Designing a minibinder for ankyrin repeat domain-containing 45

The binder covers a surface of helices and connecting loops on ankyrin repeat domain-containing 45, a protein from the carp family, Cyprinidae. Nonpolar, polar and charged side chains all lie within this patch.

Target sequence: MWGQLDTLKTLVELNADFQAINFRGEKAVDVARRYGKLDCAEYLAWAEAKQSLQAFIQDVRDVIADPEKVQGKLSKEDKTVCINTCSAKSDWIHNTKNATIQDFSEQKKHLEDVLAPILLKLNTQCEN

The starting binder has 64 residues and meets the target with two helices: DEADEVIDLIAILIFLYIQAYKSIVKKAKKSGDEKEAKKKLKKLKKSMYKTLSELFEELIAILQ

This is the structural model for those sequences.
Amino acid sequence: MWGQLDTLKTLVELNADFQAINFRGEKAVDVARRYGKLDCAEYLAWAEAKQSLQAFIQDVRDVIADPEKVQGKLSKEDKTVCINTCSAKSDWIHNTKNATIQDFSEQKKHLEDVLAPILLKLNTQCEN
Amino acid sequence: DEADEVIDLIAILIFLYIQAYKSIVKKAKKSGDEKEAKKKLKKLKKSMYKTLSELFEELIAILQ
């Protein structure tokens, strides 16, 4: 009986924040590793990788939707690339049932690489 | 010891259920979809009851 693993799967479905740190400074994965619960730790690492990609997508969407953060530094084409690439990654997450930790990391890296030149424009305050 | 392990597991799972509850309420306030929120809260309650009951039974068995 893998009741704890089923519990963690339900918590993922219910959108629990697995990166949240409790009052002892621990994440759920830290507790699982401390007690040698390797199956639970692997699943929690998977959930963190998924949430890391999802969080990056949301961060980009929040930035490009906020005129104070954009400050007119992005062209319409830049915003379109951000919107479309984020949508493609969201669709990939939704449509991929057997994604691995590596798959999530590769998707996040690809998204970062595509968007890096665009997002750099927002952090440049110098004369260039 | 074995009892400390089960206690720590109960504590972290309660924390995660609280995080799930917060996520459901926040999304419901943003979307206004109360029917979906009620469905998710019912699932949360069922999962929490089953999981905690099993872990407390395990703890009792250890302490006998």

All structures and outcomes here are computed predictions, and real binding may differ. Each step makes replacements in the parent, meaning the best design so far. Replacements always refer to the binder.

1. Q: Would p.Tyr17Asn with p.Leu44Asn likely compromise the binder's hold on the target? A: Yes, severely, according to the prediction. In the parent, Tyr17 on the first helix rests against target Leu11, and Leu44 on the second meets target Leu14. The variant cannot be placed reliably, perhaps because small, polar asparagines cover leucines poorly. The parent stays.

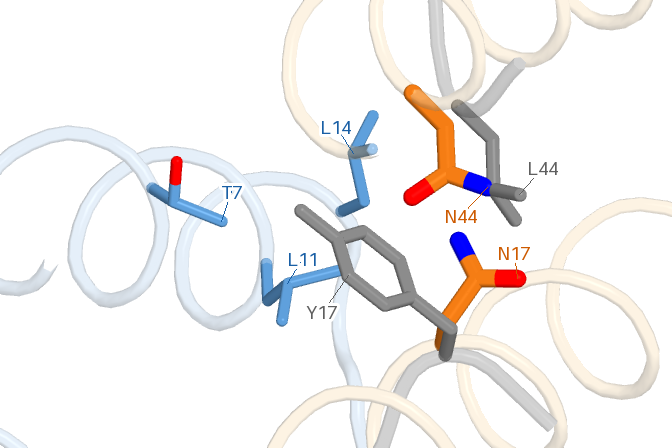
Replacements p.Tyr17Asn and p.Leu44Asn near target Thr7, Leu11 and Leu14, with old side chains gray, new ones orange and target residues blue. Each close-up shows one of several predicted models, with close polar atoms joined by dashes; the discussion ignores those that don't recur across predictions.

2. Q: Is predicted binding better after p.Leu16Lys and p.Lys43Asp, or not? A: Not. It is far worse. Binder Leu16 nestles among target Leu11, Phe18 and Ala28, while binder Lys43 touches target Thr10 and forms a salt bridge with Glu13. No dependable arrangement emerges for the variant. Burying a charge and facing one acid with another could each contribute.

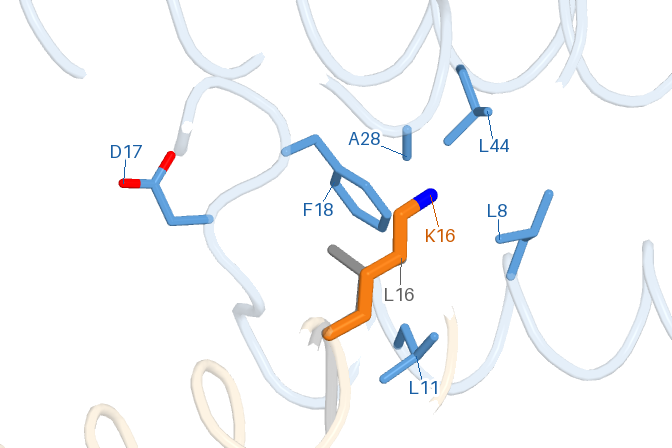
Replacement p.Leu16Lys, overlaid on the parent's pose, near target Leu11, Phe18 and Ala28.

3. Q: Relative to the parent, would p.Glu5Gly and p.Leu44Pro be expected to raise or lower binding? A: Lower it sharply, most likely. Binder Glu5 lies against target Tyr35 and pairs with Lys37, and binder Leu44 covers target Leu14. The new contacts are uncertain. Glycine and especially proline tend to destabilize helices, so the fold itself may suffer.

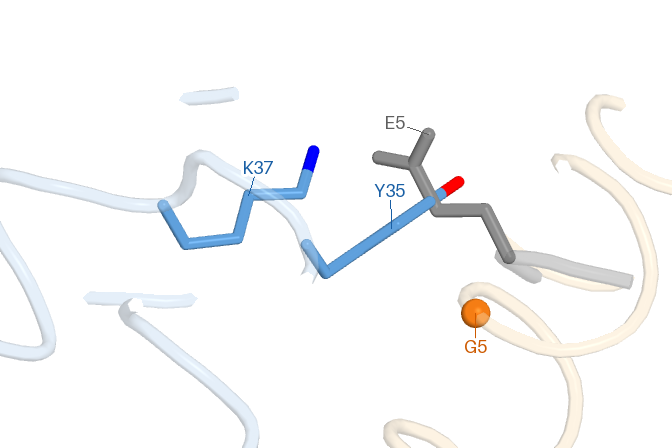
Replacement p.Glu5Gly beside target Tyr35 and Lys37.

4. Q: Would p.Gln19Leu and p.Glu54Pro leave the design binding any differently from the parent? A: Yes, far more weakly in the prediction. Binder Gln19 touches target loop residues Ala16 and Ala20, whereas binder Glu54 has no lasting target contact. The variant finds no convincing position. Leucine may suit the loop's polar backbone poorly, or proline may disrupt the second helix.

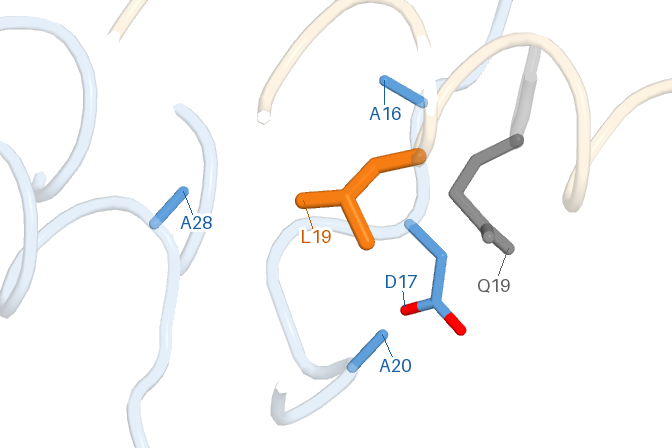
Replacement p.Gln19Leu near target Ala16, Asp17 and Ala20.

5. Q: Is p.Ser23Ala with p.Ser47Leu harmful or helpful? A: Helpful, the prediction suggests. Binder Ala23 still touches target Asn15, without serine's hydrogen bond to its backbone. Where binder Ser47 only grazes target Thr7 and Thr10, leucine settles against both and reaches Leu11. This added nonpolar contact may outweigh the losses, which include binder Gln19's contact with target Ala20 and binder Lys43's with target Thr10 and Glu13. Both replacements carry forward.

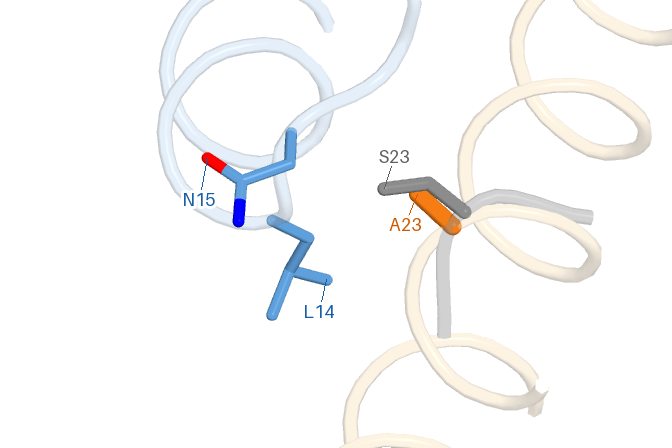
Replacement p.Ser23Ala beside target Leu14 and Asn15.

6. Q: Is p.Phe15Gly with p.Ala23Glu an upgrade? A: No, a large predicted downgrade. Binder Phe15 covers the target loop around Ala20, Ile21 and Asn22, and binder Ala23 meets target Asn15. The variant's placement is unresolved. Glycine removes the covering side chain and may loosen the helix, while glutamate may be unwelcome near target Asp17. Neither is kept.

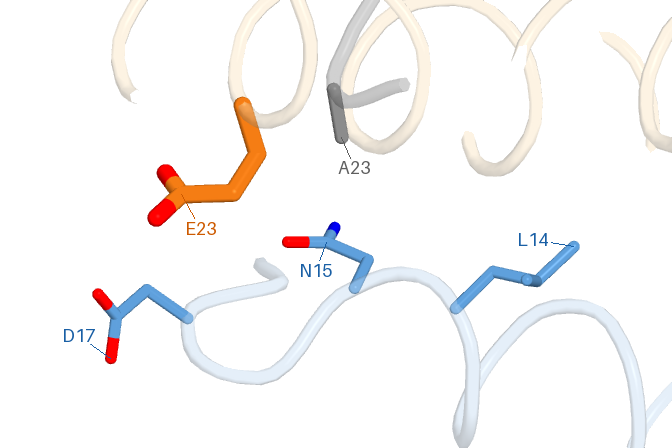
Replacement p.Ala23Glu near target Leu14, Asn15 and Asp17.

7. Q: Would p.Tyr17Phe and p.Gln19Ser likely compromise the binder's hold? A: Unlikely; the hold is predicted to tighten. Binder Tyr17 now only brushes target Leu11, whereas phenylalanine sits against it. Binder Ser19 keeps glutamine's contacts with target Ala16 and Asp17 and adds a hydrogen bond to the Asp17 backbone. Either gain could explain the result, although binder Leu9 loses target Gln4, and binder Phe15 loses target Ile21 and Asn22. This becomes the parent.

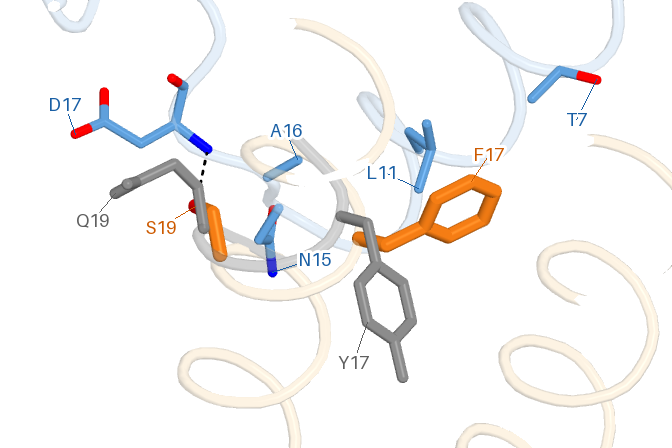
Replacements p.Tyr17Phe and p.Gln19Ser near target Leu11, Ala16 and Asp17.

8. Q: Is modelled binding better after p.Leu16Gln and p.Leu47Asp, or not? A: Not. It is much worse. In the parent, Leu16 contacts target Leu11, Ala16 and Phe18, and Leu47 lies on target Thr7 and Thr10. No trustworthy complex results, plausibly because polar groups must shed water here without finding good partners.

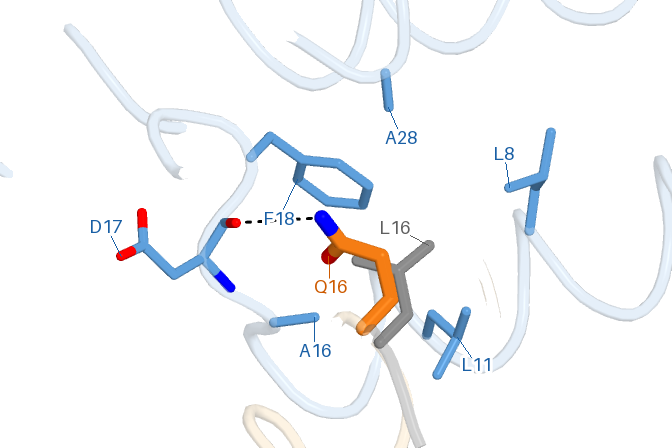
Replacement p.Leu16Gln among target Leu11, Ala16 and Phe18.

9. Q: Would p.Asp4Ser and p.Ser19Tyr be expected to raise or lower binding relative to the parent? A: Lower it greatly, most likely. Binder Asp4 only skims target Tyr35, but binder Ser19 fits against target Ala16 and bonds to the Asp17 backbone. Tyrosine may be too large to preserve that fit, though the variant's contacts are unknown and neither replacement is tested alone.

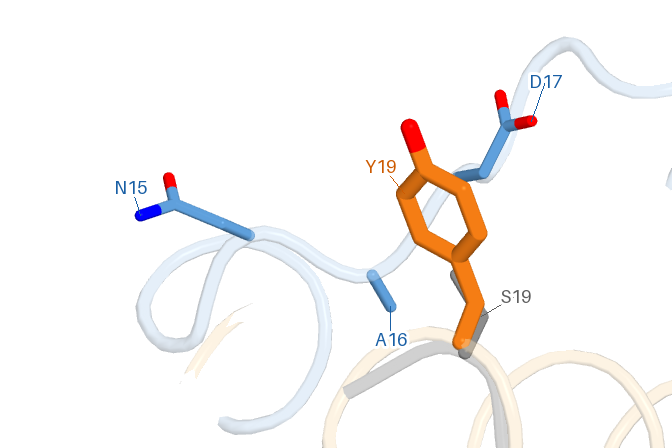
Replacement p.Ser19Tyr, overlaid on the parent's pose, near target Asn15, Ala16 and Asp17.

10. Q: Would p.Ile12Ala and p.Ala20Phe make the design bind any differently? A: Yes, it is expected to bind much more weakly. Binder Ile12 rests on target Ala28 and Val31, and binder Ala20 on target Ala16. The variant has no reliable placement. Shrinking the first side chain may leave a gap, while enlarging the second may push the proteins apart.

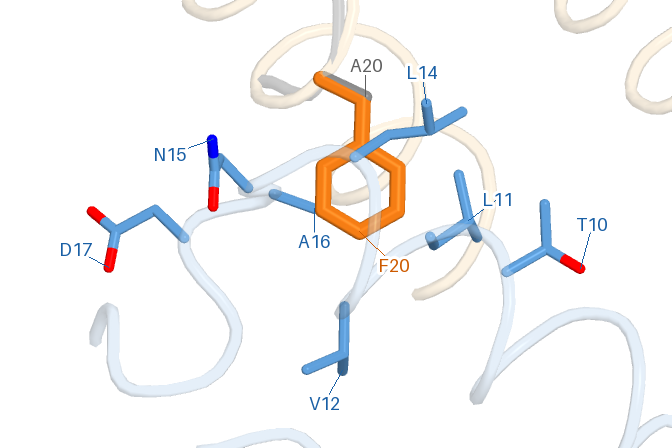
Replacement p.Ala20Phe, overlaid on the parent's pose, near target Leu11, Leu14 and Ala16.

11. Q: Is p.Leu9Ile with p.Phe15Met harmful or helpful? A: Helpful, as modelled. Binder Leu9 contacts target Met1 and Trp2, whereas isoleucine merely grazes target Val31 and Lys37. Binder Phe15 meets target Asp17 and Ala20, whereas methionine lies along target Ala20, Ile21 and Asn22. Binder Leu47 also regains target Leu11. Flexible methionine may follow the loop better than a rigid ring, but the gain belongs to the pair, and both carry forward.

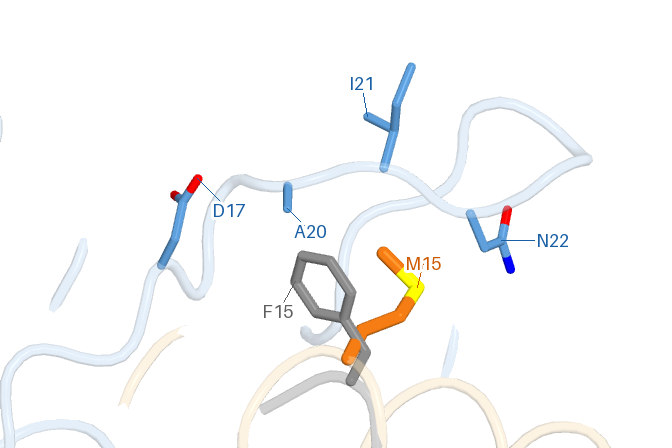
Replacement p.Phe15Met beside target Asp17, Ala20, Ile21 and Asn22.

12. Q: Is p.Ser31Thr with p.Lys43Ile an upgrade? A: No, more of a predicted sidegrade. Binder position 31 has no persistent target contact either way. Binder Lys43 only brushes target Thr10, and isoleucine brushes Thr10 and Leu14, probably too lightly to matter. The parent stays.

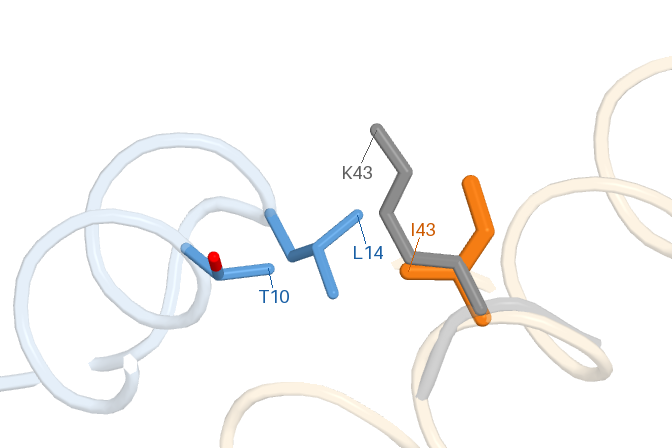
Replacement p.Lys43Ile near target Thr10 and Leu14.

13. Q: Would p.Phe17Met and p.Glu54His likely compromise the hold? A: Unlikely; the computed hold stays about the same. Binder Met17 covers target Leu11 as phenylalanine does, suggesting that nonpolar contact matters more here than a ring. Binder position 54 remains outside the interface. Neither replacement is adopted.

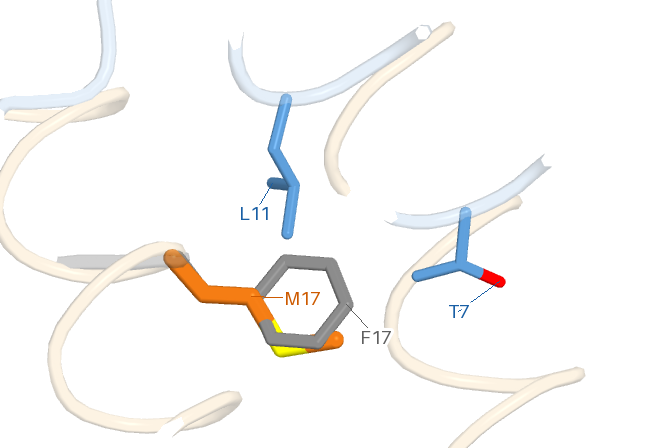
Replacement p.Phe17Met beside target Thr7 and Leu11.

14. Q: Is predicted binding better after p.Ala23Tyr and p.Ile24Ala, or not? A: Not better; essentially unchanged. Binder Tyr23 touches target Asn15 as alanine does, so this position seems to have spare room. Binder position 24 loses a faint contact with target Leu14, while binder Ala20 gains contact with that leucine. The parent is retained.

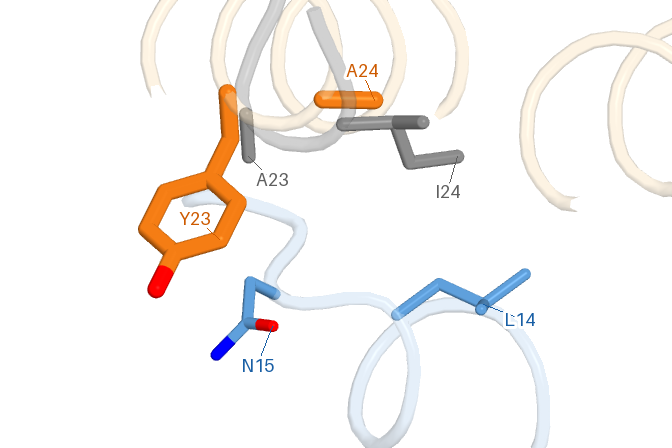
Replacements p.Ala23Tyr and p.Ile24Ala near target Leu14 and Asn15.

15. Q: Relative to the parent, would p.Leu44Ile and p.Lys50Asp be expected to raise or lower binding? A: Neither; it would likely stay much the same. Binder Ile44, similar to leucine in size and chemistry, still meets target Leu14. Binder position 50 has no stable target partner with either charge. Binder Leu47 loses target Leu11 without an evident net cost, and the parent stays.

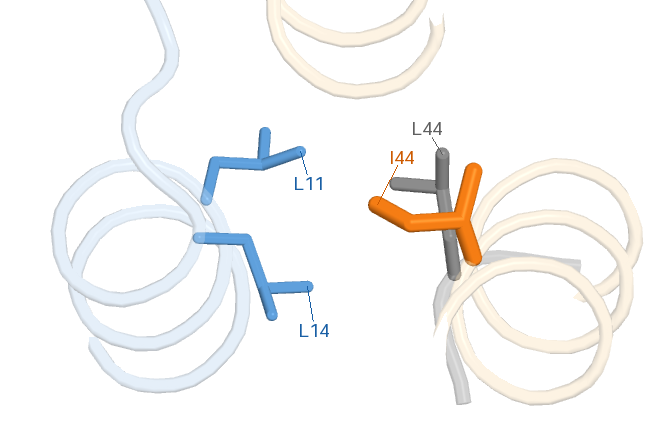
Replacement p.Leu44Ile near target Leu11 and Leu14.

16. Q: Would p.Ala11Phe and p.Ile12Met leave the design binding any differently? A: No, essentially no differently in the prediction. Binder position 11 remains uninvolved. Binder Ile12 touches target Ala28, and methionine adds target Asn22 and Lys27. Meanwhile binder Met15 loses target Ile21 and binder Leu47 loses target Leu11, so gains and losses may cancel. Neither replacement is kept.

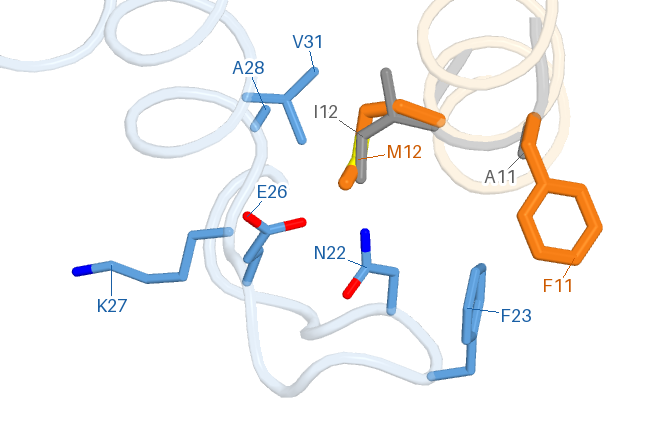
Replacements p.Ala11Phe and p.Ile12Met near target Asn22, Lys27 and Ala28.

17. Q: Is p.Asp8Val with p.Phe17Met harmful or helpful? A: Very harmful, by the prediction. Binder Asp8 forms a salt bridge with target Arg24 and both touches and hydrogen-bonds to target Tyr35. Valine contacts target Val31 and Tyr35 but can make neither polar interaction. Binder Met17 only grazes target Thr7 and Leu11, where phenylalanine covers the leucine, and binder Leu16 loses target Ala16. Since Met17 is tolerated in step 13, losing Asp8 is the likelier cause. The parent stays.

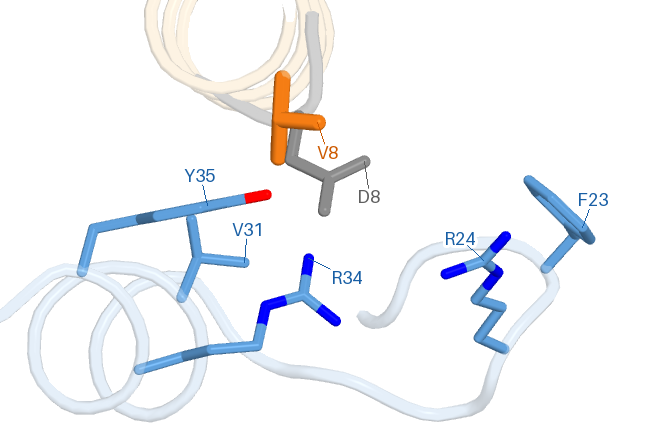
Replacement p.Asp8Val among target Arg24, Val31 and Tyr35.

18. Q: Is p.Glu5Arg with p.Leu44Phe an upgrade? A: No, a sidegrade as modelled. Binder Arg5 keeps the contact with target Tyr35 but puts a positive charge near target Lys37 in place of a salt bridge. Binder Phe44 covers target Leu14 as leucine does. The contacts do not explain why the charge reversal is tolerated. Neither replacement carries forward.

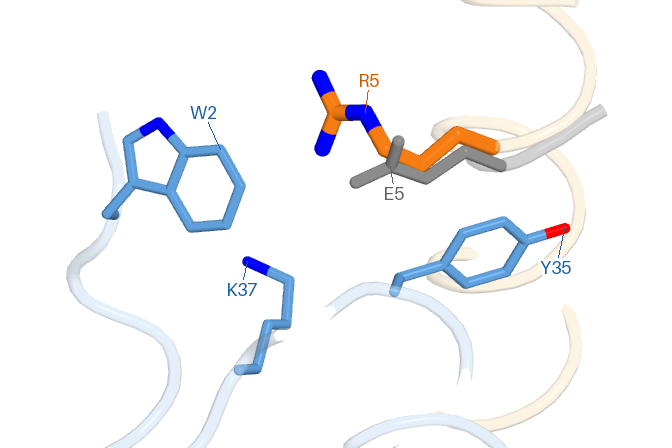
Replacement p.Glu5Arg near target Trp2, Tyr35 and Lys37.

The best design comes from step 11 and carries p.Leu9Ile, p.Phe15Met, p.Tyr17Phe, p.Gln19Ser, p.Ser23Ala and p.Ser47Leu. It is predicted to bind far better than the starting design, with a confidently modelled interface.

Final sequence: DEADEVIDIIAILIMLFISAYKAIVKKAKKSGDEKEAKKKLKKLKKLMYKTLSELFEELIAILQ

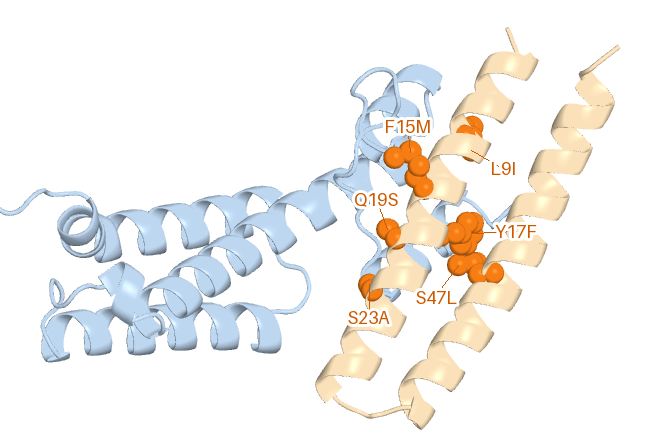
The final complex, with the target pale blue, the binder pale orange and side chains that differ from the start as orange spheres.

The predictions favor a nonpolar binder face over target Leu11, Leu14 and Phe18, although paired replacements make each position's preference an inference. On the binder, that means leucine at 16 and 47, phenylalanine or methionine at 17, and leucine, isoleucine or phenylalanine at 44. Isoleucine or methionine at binder position 12 covers target Ala28. Along the target loop, the favored binder residues are flexible Met15, small Ala20, and Ser19 with its hydrogen bond to the backbone of target Asp17, while position 23 accepts alanine or tyrosine.

Among polar contacts, the predictions most clearly favor keeping binder Asp8 against target Arg24 and Tyr35. Binder Glu5's salt bridge appears more dispensable, and binder Thr51's hydrogen bond to target Thr7 and binder Lys40's contact with target Leu14 remain untested. The predictions disfavor designs that put polar or charged residues into the nonpolar face, introduce glycine or proline into the helices, strip the side chains at binder positions 12 and 15, or crowd the target loop with bulky hydrophobic or aromatic residues at binder positions 19 and 20.